The binder, an antibody Fv, covers a patch on a Bacteroidota toxin made of two helical stretches, strand residues and the neighbouring loops. Every structure and every effect on binding here comes from computation, not experiment.

Target sequence: MATKDEVESFLAELHAKLKIRDVIYKPRGKNQQTLLDLEITSLQRTKEIESLTVSDYSEGPLDEILDKGTDMWVFGINIKGKEVYIKLSKGIPDGPVICHSFHVAEHKMKYPFKK

Starting design: VH: QVQLVQSGAEVKKPGSSVKVSCKASGGSLNSYSLSWVRQAPGQGLEWMGWIKFYNGYKNYAQKFQGRVIITADESSNTAYMELNSLKSEDTAVYYCAKRIYEFLDEDSPGDYEALAIWGQGTMVTVSS VL: DIVLTQTPLSLPVSLGDQASISCRSSQSLVDSNGDNNLHWYLQKPGQSPKLLIYKASNRASGVPDRFSGSGSGTDFTLKISRVEAEDLGVYFCSQDGTDLSLTFGAGTKLELK

Predicted starting complex, target first:
Amino acid sequence: MATKDEVESFLAELHAKLKIRDVIYKPRGKNQQTLLDLEITSLQRTKEIESLTVSDYSEGPLDEILDKGTDMWVFGINIKGKEVYIKLSKGIPDGPVICHSFHVAEHKMKYPFKK
Amino acid sequence: QVQLVQSGAEVKKPGSSVKVSCKASGGSLNSYSLSWVRQAPGQGLEWMGWIKFYNGYKNYAQKFQGRVIITADESSNTAYMELNSLKSEDTAVYYCAKRIYEFLDEDSPGDYEALAIWGQGTMVTVSS
Amino acid sequence: DIVLTQTPLSLPVSLGDQASISCRSSQSLVDSNGDNNLHWYLQKPGQSPKLLIYKASNRASGVPDRFSGSGSGTDFTLKISRVEAEDLGVYFCSQDGTDLSLTFGAGTKLELK
């Protein structure tokens, strides 16, 4: 489990990267089905990711890593009354941010820094 | 596949402004940035700037700073390029273009591709 | 500012010839991942540019294998093993900055003798 400062650092780096780079989404059925279920666009999904805060942090960095060696971090948000599980990595330098998971949470999530 | 469709040709007088639209439509979007590139008759390609749809961040080529305004309307999935204080040398075809990014497989992200999707172009003629 | 210099500016050919087009950069185009951020486009008469080669050597979807890209750092080459009529037009190299600004070469016109 990361400290609050470590989550803040990750989000600062993520947000700085997203000024120029894109988020790309793994082509997983759950990710696409969630867009349909929530009736949101891919652009709206990306806006949710850009708006993540420390209070949305759930867990990470995970022991799982992307093929190119970047750690995965888990966040949760509420969209239209449903809790949404988001798993991200910063991706390679000068590359896009990778969203591995964006789907309705299958289990209740914990938020260590939420008041 | 994503497609980019631009507004029709325009004839303008020197000193006026032009606003060209570019509507993105079709499949999944892997990139939300969109570039504007122009080409004067018989000349090469000249990058003008880009905009990201969802956060509104922009980057303008130095040559056009102060004359170009690139905007986006997320709700209509349309970008706009406005060029002010037109001169005869602004006569050109104006293109919108965007990058794509694909996965090679479920767990392996692919390479960044360059401007893989181009609009059909909009001819802007500036004459007195 | 990065300058891309294409040579030749005009390349007269006969159908079936091999063609070779050079692009030289004023600075190295190798990014932090080791990739060469140099791309090639073809613009046929009356058409929009079309991506041919990305990251120096990768063919875009639908591009015939008679097109190949090579080079690294500052020196890049596009080759066409057997020129066909549909290959005629203007070839541009381009590069992306880390801020995704773009620079284009002046173009090389591939035309019949």
């Amino acid at each position: 489990m990361a400290t609050k400062d470590e989550v803040e650092s990750f989000l600062a780096e993520l947000h700085a990267k997203l000024k120029i780079r894109d988020v790309i989404y793994k082509p997983r059925g759950k990710n696409q089905q969630t867009l349909l279920d929530l009736e949101i666009t891919s652009l709206q999904r990306t806006k949710e990711i850009e708006s993540l805060t420390v209070s949305d942090y759930s867990e990470g960095p995970l022991d799982e890593i992307l093929d190119k060696g970047t750690d995965m971090w888990v966040f949760g948000i509420n969209i239209k009354g449903k809790e949404v599980y988001i798993k991200l990595s910063k991706g390679i330098p000068d590359g896009p941010v990778i969203c591995h998971s964006f789907h309705v949470a299958e289990h209740k999530m914990k938020y260590p820094f939420k008041k | 596949q994503v497609q980019l469709v631009q507004s029709g040709a325009e004839v303008k007088k020197p000193g006026s402004s032009v606003k060209v639209s570019c509507k993105a439509s079709g499949g999944s979007l892997n990139s939300y940035s969109l570039s504007w590139v122009r080409q004067a008759p018989g000349q090469g390609l000249e990058w003008m700037g880009w905009i990201k749809f969802y956060n509104g961040y922009k980057n303008y080529a130095q040559k056009f700073q102060g004359r170009v305004i690139i905007t986006a309307d997320e709700s209509s999935n349309t970008a706009y390029m406005e060029l002010n204080s037109l001169k005869s040398e602004d006569t050109a075809v104006y293109y919108c273009a965007k990058r794509i990014y694909e996965f090679l497989d479920e767990d392996s992200p692919g390479d960044y591709e360059a401007l893989a999707i181009w609009g059909q172009g909009t001819m802007v003629t500036v004459s007195s | 500012d990065i300058v891309l210099t294409q040579t030749p500016l005009s390349l007269p050919v006969s159908l079936g010839d091999q063609a070779s087009i050079s692009c030289r950069s004023s600075q190295s185009l190798v990014d932090s991942n080791g990739d060469n951020n140099l791309h090639w486009y073809l613009q046929k008469p009356g058409q929009s540019p079309k991506l041919l080669i990305y990251k120096a050597s990768n063919r875009a979807s639908g591009v015939p294998d008679r097109f190949s890209g090579s080079g690294s750092g500052t020196d890049f080459t596009l080759k066409i093993s057997r020129v066909e009529a549909e290959d005629l037009g203007v070839y541009f190299c381009s590069q992306d900055g880390t801020d995704l600004s773009l620079t284009f070469g002046a173009g090389t016109k591939l035309e019949l003798k």

Numbering is sequential along each chain. Residues marked heavy-chain or light-chain, and all changes, belong to the binder; the rest belong to the target. At the start, heavy-chain CDR-H1 and CDR-H2 cover L18 to D22 and the helix from S42 to E50. CDR-H3 lies over I24 to R28 and P96, while the light chain meets I20, R21 and I92 to D94.

## Variant 1

Heavy-chain F103L and Y112N, against the starting design: predicted binding is far worse. The original rings rest on I24 through P27 and on G95 and P96, respectively. The variant cannot be placed reliably, perhaps because smaller side chains leave these surfaces uncovered.

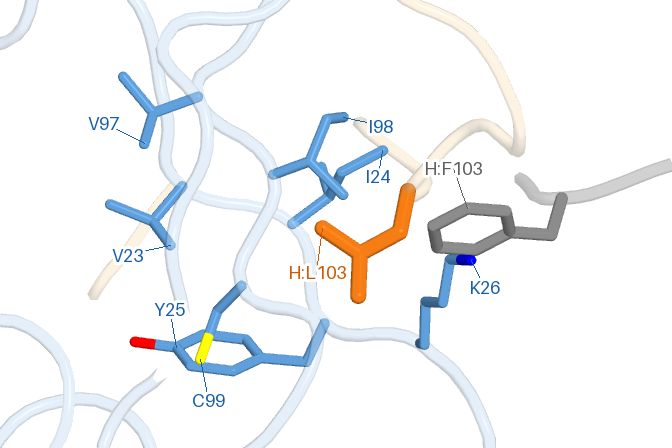
Heavy-chain F103L laid onto the earlier pose near I24, Y25 and K26, with the old side chain gray, the new one orange and target residues blue. Dashes in these pictures mark polar contacts in a single prediction; the text follows the consensus of the predictions, so the two can differ.

## Variant 2

Next to the starting design, the variant with heavy-chain F103W and P109Y is predicted to bind better. Tryptophan keeps the contacts from I24 to P27 and adds a hydrogen bond to the Y25 backbone, which phenylalanine's ring cannot donate. Tyrosine lies against I24, K68, P96 and I98, where proline only grazed I24 and I98. The wider coverage probably outweighs a lost salt bridge from heavy-chain E106 to R28. Both changes carry forward.

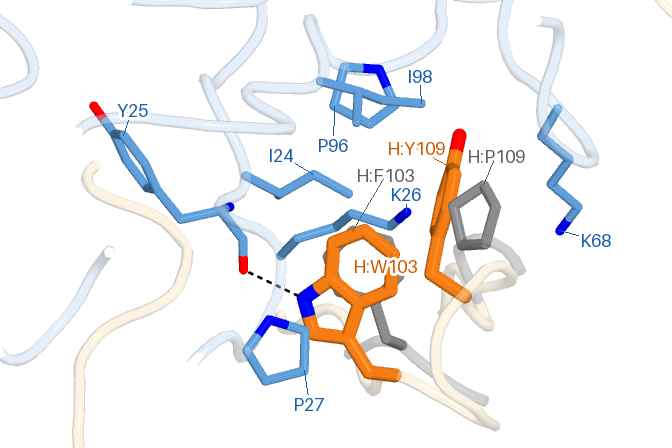
Heavy-chain F103W and P109Y with I24 to P27, K68, P96 and I98.

## Variant 3

With heavy-chain S33T and light-chain T98S, predicted binding stays level with the best design so far. Heavy-chain position 33 remains at the fringe of D22. The light-chain serine gives up contact with D94 but keeps the hydrogen bond to R21, which comes from its backbone. Neither change is kept.

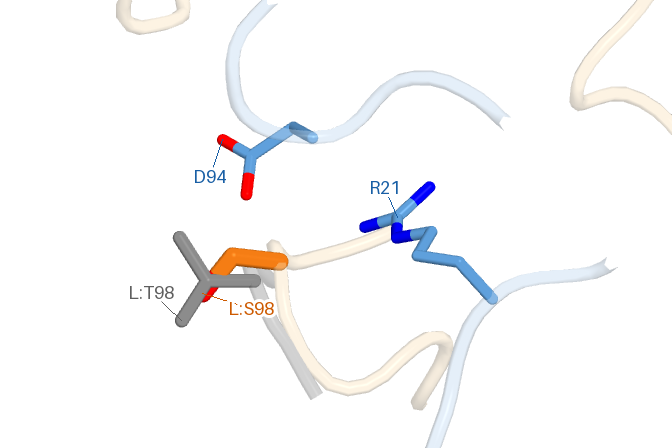
Light-chain T98S with R21 and D94.

## Variant 4

The binder takes heavy-chain N55S and light-chain T98S, and predicted binding weakens. Asparagine hydrogen-bonds to E50 and the L18 backbone; the shorter serine reaches neither. Light-chain S98 still bonds to R21, while light-chain D31 now sits near the like-charged D94. Either the lost bonds or the repulsion could contribute.

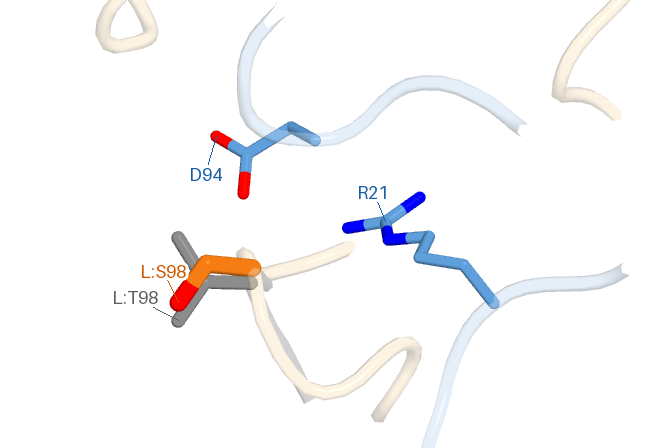
Light-chain T98S beside R21 and D94.

## Variant 5

Heavy-chain F53L and N55S, against the best design so far: worse in the prediction. Leucine loses phenylalanine's faint touch on L43, and serine again forfeits asparagine's hydrogen bonds. Heavy-chain K52 also lets go of the L18 backbone, so looser anchoring of CDR-H2 is a plausible cause.

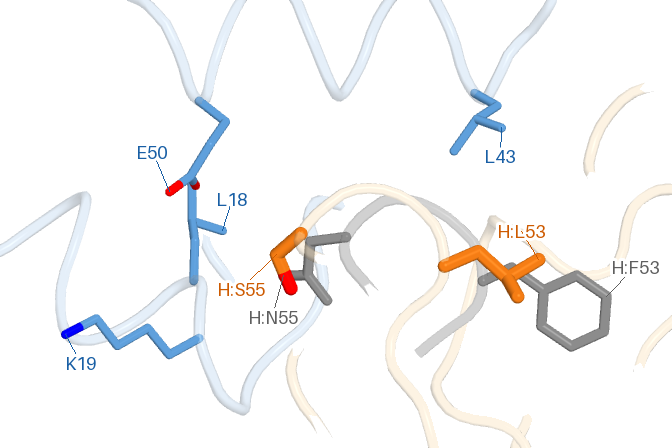
Heavy-chain N55S and F53L with L18, K19, L43 and E50.

## Variant 6

The variant with heavy-chain Y54L and N55S is expected to bind worse than the best design so far. Leucine covers the helix at L43, T46, K47 and E50, but has no hydroxyl to bond to the L18 backbone. Serine drops its links too, and a new salt bridge from heavy-chain K52 to E50 apparently does not compensate.

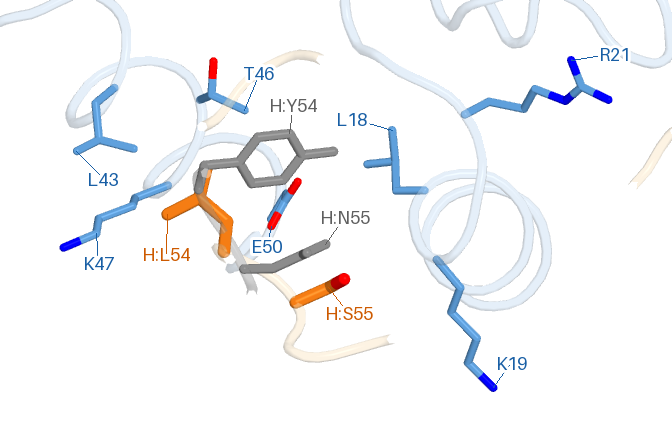
Heavy-chain Y54L and N55S with L18, L43, T46, K47 and E50.

## Variant 7

For heavy-chain F53L and R99K, modelled binding deteriorates. Leucine again leaves L43. Arginine forms a salt bridge with D22 despite lying near the positive R21. Lysine loses the bridge and stays near R21, so it may keep the electrostatic cost without the benefit.

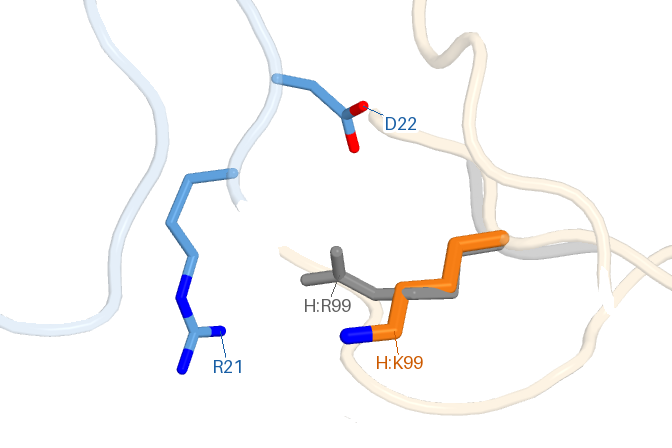
Heavy-chain R99K with R21 and D22.

## Variant 8

The binder is changed by heavy-chain S108R and light-chain L100T, and a large predicted loss follows. Arginine gains contact with D67, which serine only brushed. Leucine sits against I20 and R21, whereas the smaller, polar threonine hardly reaches I20. Light-chain T98 also loses its bond to R21, suggesting that the light chain's hold here loosens.

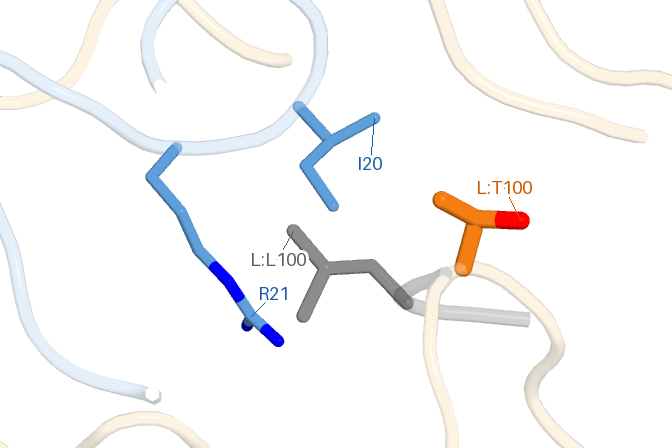
Light-chain L100T with I20 and R21.

## Variant 9

Heavy-chain N55S and E113G, against the best design so far: better in the prediction. Serine gives up the bonds to L18 and E50, and glycine removes a salt bridge to R21. These losses do not explain the gain. Since N55S fares worse with its earlier partners, E113G may be helping, perhaps through loop shape, but it is never tested alone. Both carry forward.

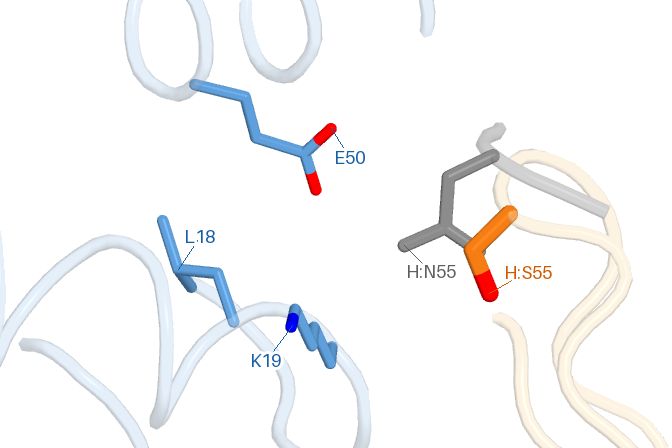
Heavy-chain N55S with L18, K19 and E50.

## Variant 10

Next to the best design so far, the variant with heavy-chain N30H and Y32L is predicted to bind worse. Histidine, like asparagine, only skims the strand. Leucine loses tyrosine's contact with L43 and its backbone hydrogen bond to D22, and heavy-chain Y101 releases D22 as well. The ring may help position the loops around that aspartate.

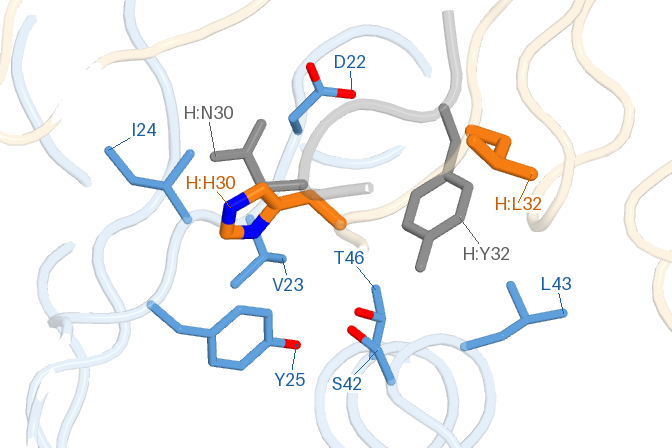
Heavy-chain Y32L and N30H with D22 to Y25 and L43.

## Variant 11

With heavy-chain W103E and light-chain S32K, computed binding falls sharply. No dependable pose remains. Glutamate puts a charge where tryptophan covers I24 to P27 and I98, likely a poor trade on a largely nonpolar surface. Lysine replaces a compact serine that touches P93 and hydrogen-bonds to D94.

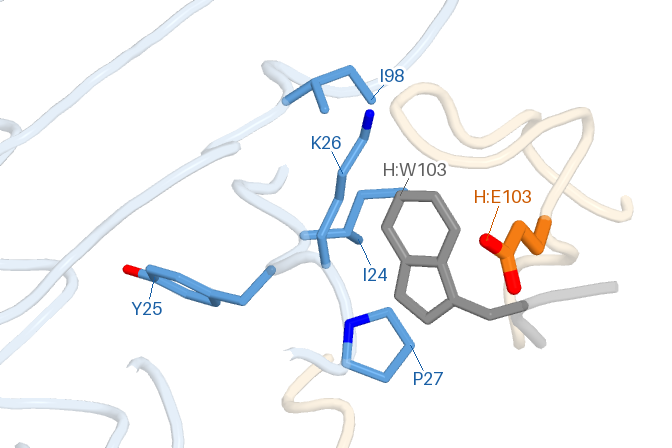
Heavy-chain W103E laid onto the earlier pose near I24 to P27 and I98.

## Variant 12

The binder takes heavy-chain Y101P and Y109N, and predicted binding is severely impaired. Both tyrosines lie against I24 and P96; the first also bonds to D22 and the second reaches I98. The variant's placement is uncertain. Removing both rings probably strips this hydrophobic patch, and proline may also distort the loop.

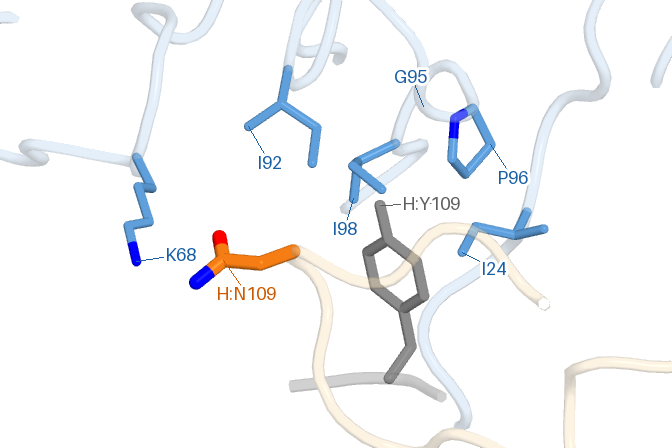
Heavy-chain Y109N laid onto the earlier pose near I24, P96 and I98.

## Variant 13

Heavy-chain S108T and light-chain T98S, against the best design so far: predicted binding is better. Neither residue at heavy-chain 108 holds the target. Light-chain T98 has by now drifted to the edge of R21, and serine restores the backbone hydrogen bond, while heavy-chain Y54 regains K47. T98S brings no gain in earlier pairings, so any benefit seems to depend on context. Both carry forward.

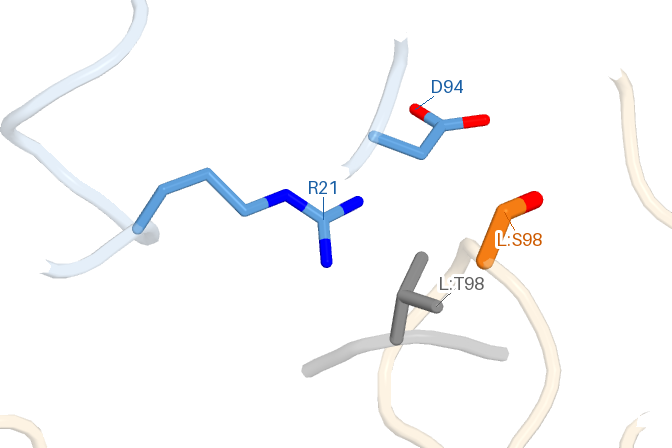
Light-chain T98S next to R21 and D94.

## Variant 14

The variant with heavy-chain S28T and Y54L is expected to bind about as well as the best design so far. Heavy-chain position 28 stays clear of the target. Leucine loses K47 and the hydrogen bond to E50 but still covers L43, T46 and E50, suggesting that nonpolar bulk does much of the work. Neither change is kept.

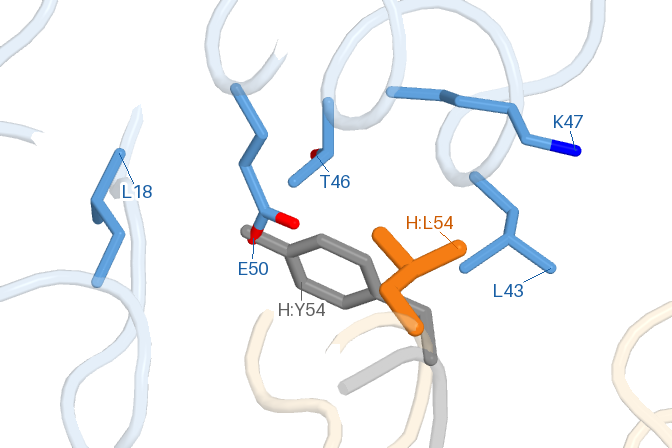
Heavy-chain Y54L with L43, T46, K47 and E50.

## Variant 15

For heavy-chain Y57R and light-chain S98A, modelled binding deteriorates greatly. Alanine preserves the backbone bond to R21. Arginine trades tyrosine's contact with I20 for K19, placing positive charge by a lysine, which may account for some of the loss.

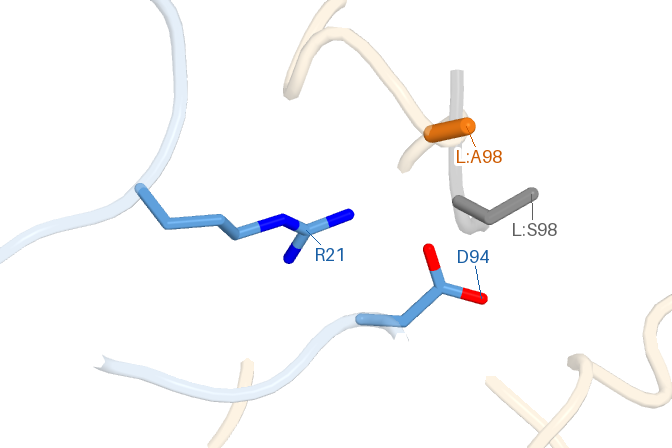
Light-chain S98A with R21 and D94.

## Variant 16

The binder is changed by heavy-chain F53L and Y54L, and predicted binding weakens. The leucine at 54 keeps the helix contacts but not the E50 hydrogen bond. Position 53 has no lasting target contact either way. Because Y54L is tolerated in variant 14, the phenylalanine may support the loop from within.

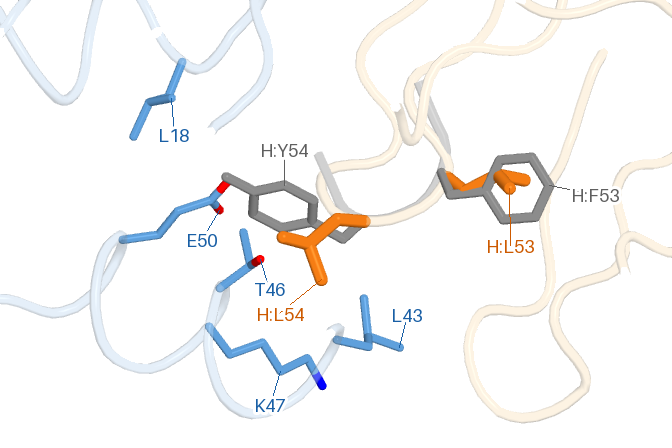
Heavy-chain Y54L and F53L with L43, T46, K47 and E50.

## Variant 17

Heavy-chain Y57F and Y101M, against the best design so far: far worse in the prediction. Phenylalanine shifts from I20 to K19. Methionine retains I24 and P96 but loses D22, hydrogen bond included. Both changes remove a hydroxyl, and their shares of the loss cannot be separated.

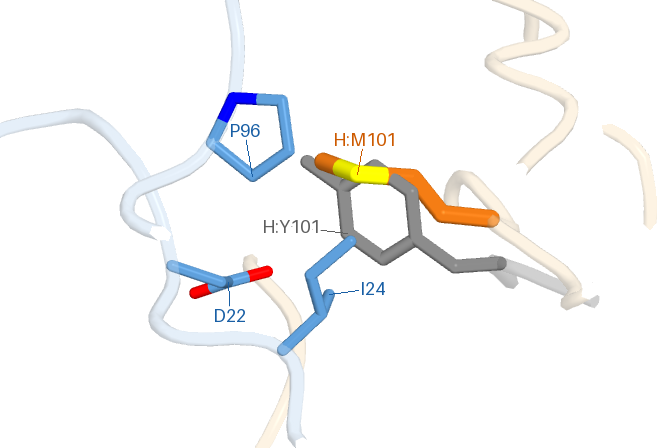
Heavy-chain Y101M with D22, I24 and P96.

## The final design

Variant 13 is the overall best, with a confidently modelled interface and far better predicted binding than the start. It carries heavy-chain N55S, F103W, S108T, P109Y and E113G, and light-chain T98S.

Final sequence: VH: QVQLVQSGAEVKKPGSSVKVSCKASGGSLNSYSLSWVRQAPGQGLEWMGWIKFYSGYKNYAQKFQGRVIITADESSNTAYMELNSLKSEDTAVYYCAKRIYEWLDEDTYGDYGALAIWGQGTMVTVSS VL: DIVLTQTPLSLPVSLGDQASISCRSSQSLVDSNGDNNLHWYLQKPGQSPKLLIYKASNRASGVPDRFSGSGSGTDFTLKISRVEAEDLGVYFCSQDGSDLSLTFGAGTKLELK

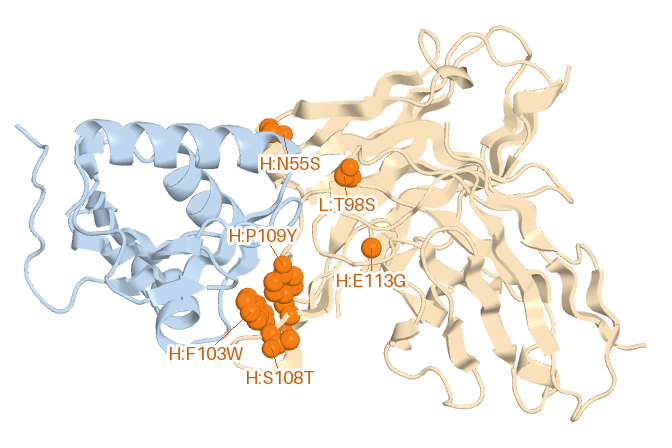
The final complex, with the target pale blue, the binder pale orange and the changed side chains as orange spheres.

## What this target wants

Changes come in pairs, so preferences at single positions are inferences. The predictions favor large aromatics over I24 to P27, P96 and I98: heavy-chain Y101, W103 and Y109, with tryptophan also bonding to the Y25 backbone. They favor polar partners for D22, from heavy-chain S31, the Y32 backbone and Y101, with arginine retained at heavy-chain 99.

I20 suits nonpolar cover from heavy-chain W50 and Y57 and light-chain L100. The L43 to E50 helix takes a bulky side chain at heavy-chain 54, where leucine can serve if heavy-chain F53 stays. R21 is held through the backbone of light-chain 98, where serine fits the final design.

The predictions disfavor shrinking or charging the CDR-H3 aromatics, replacing heavy-chain Y32 or Y57, and putting a small polar residue at light-chain 100. Salt bridges alone are a poor guide, since predicted binding improves in variants that give them up at R28 and R21.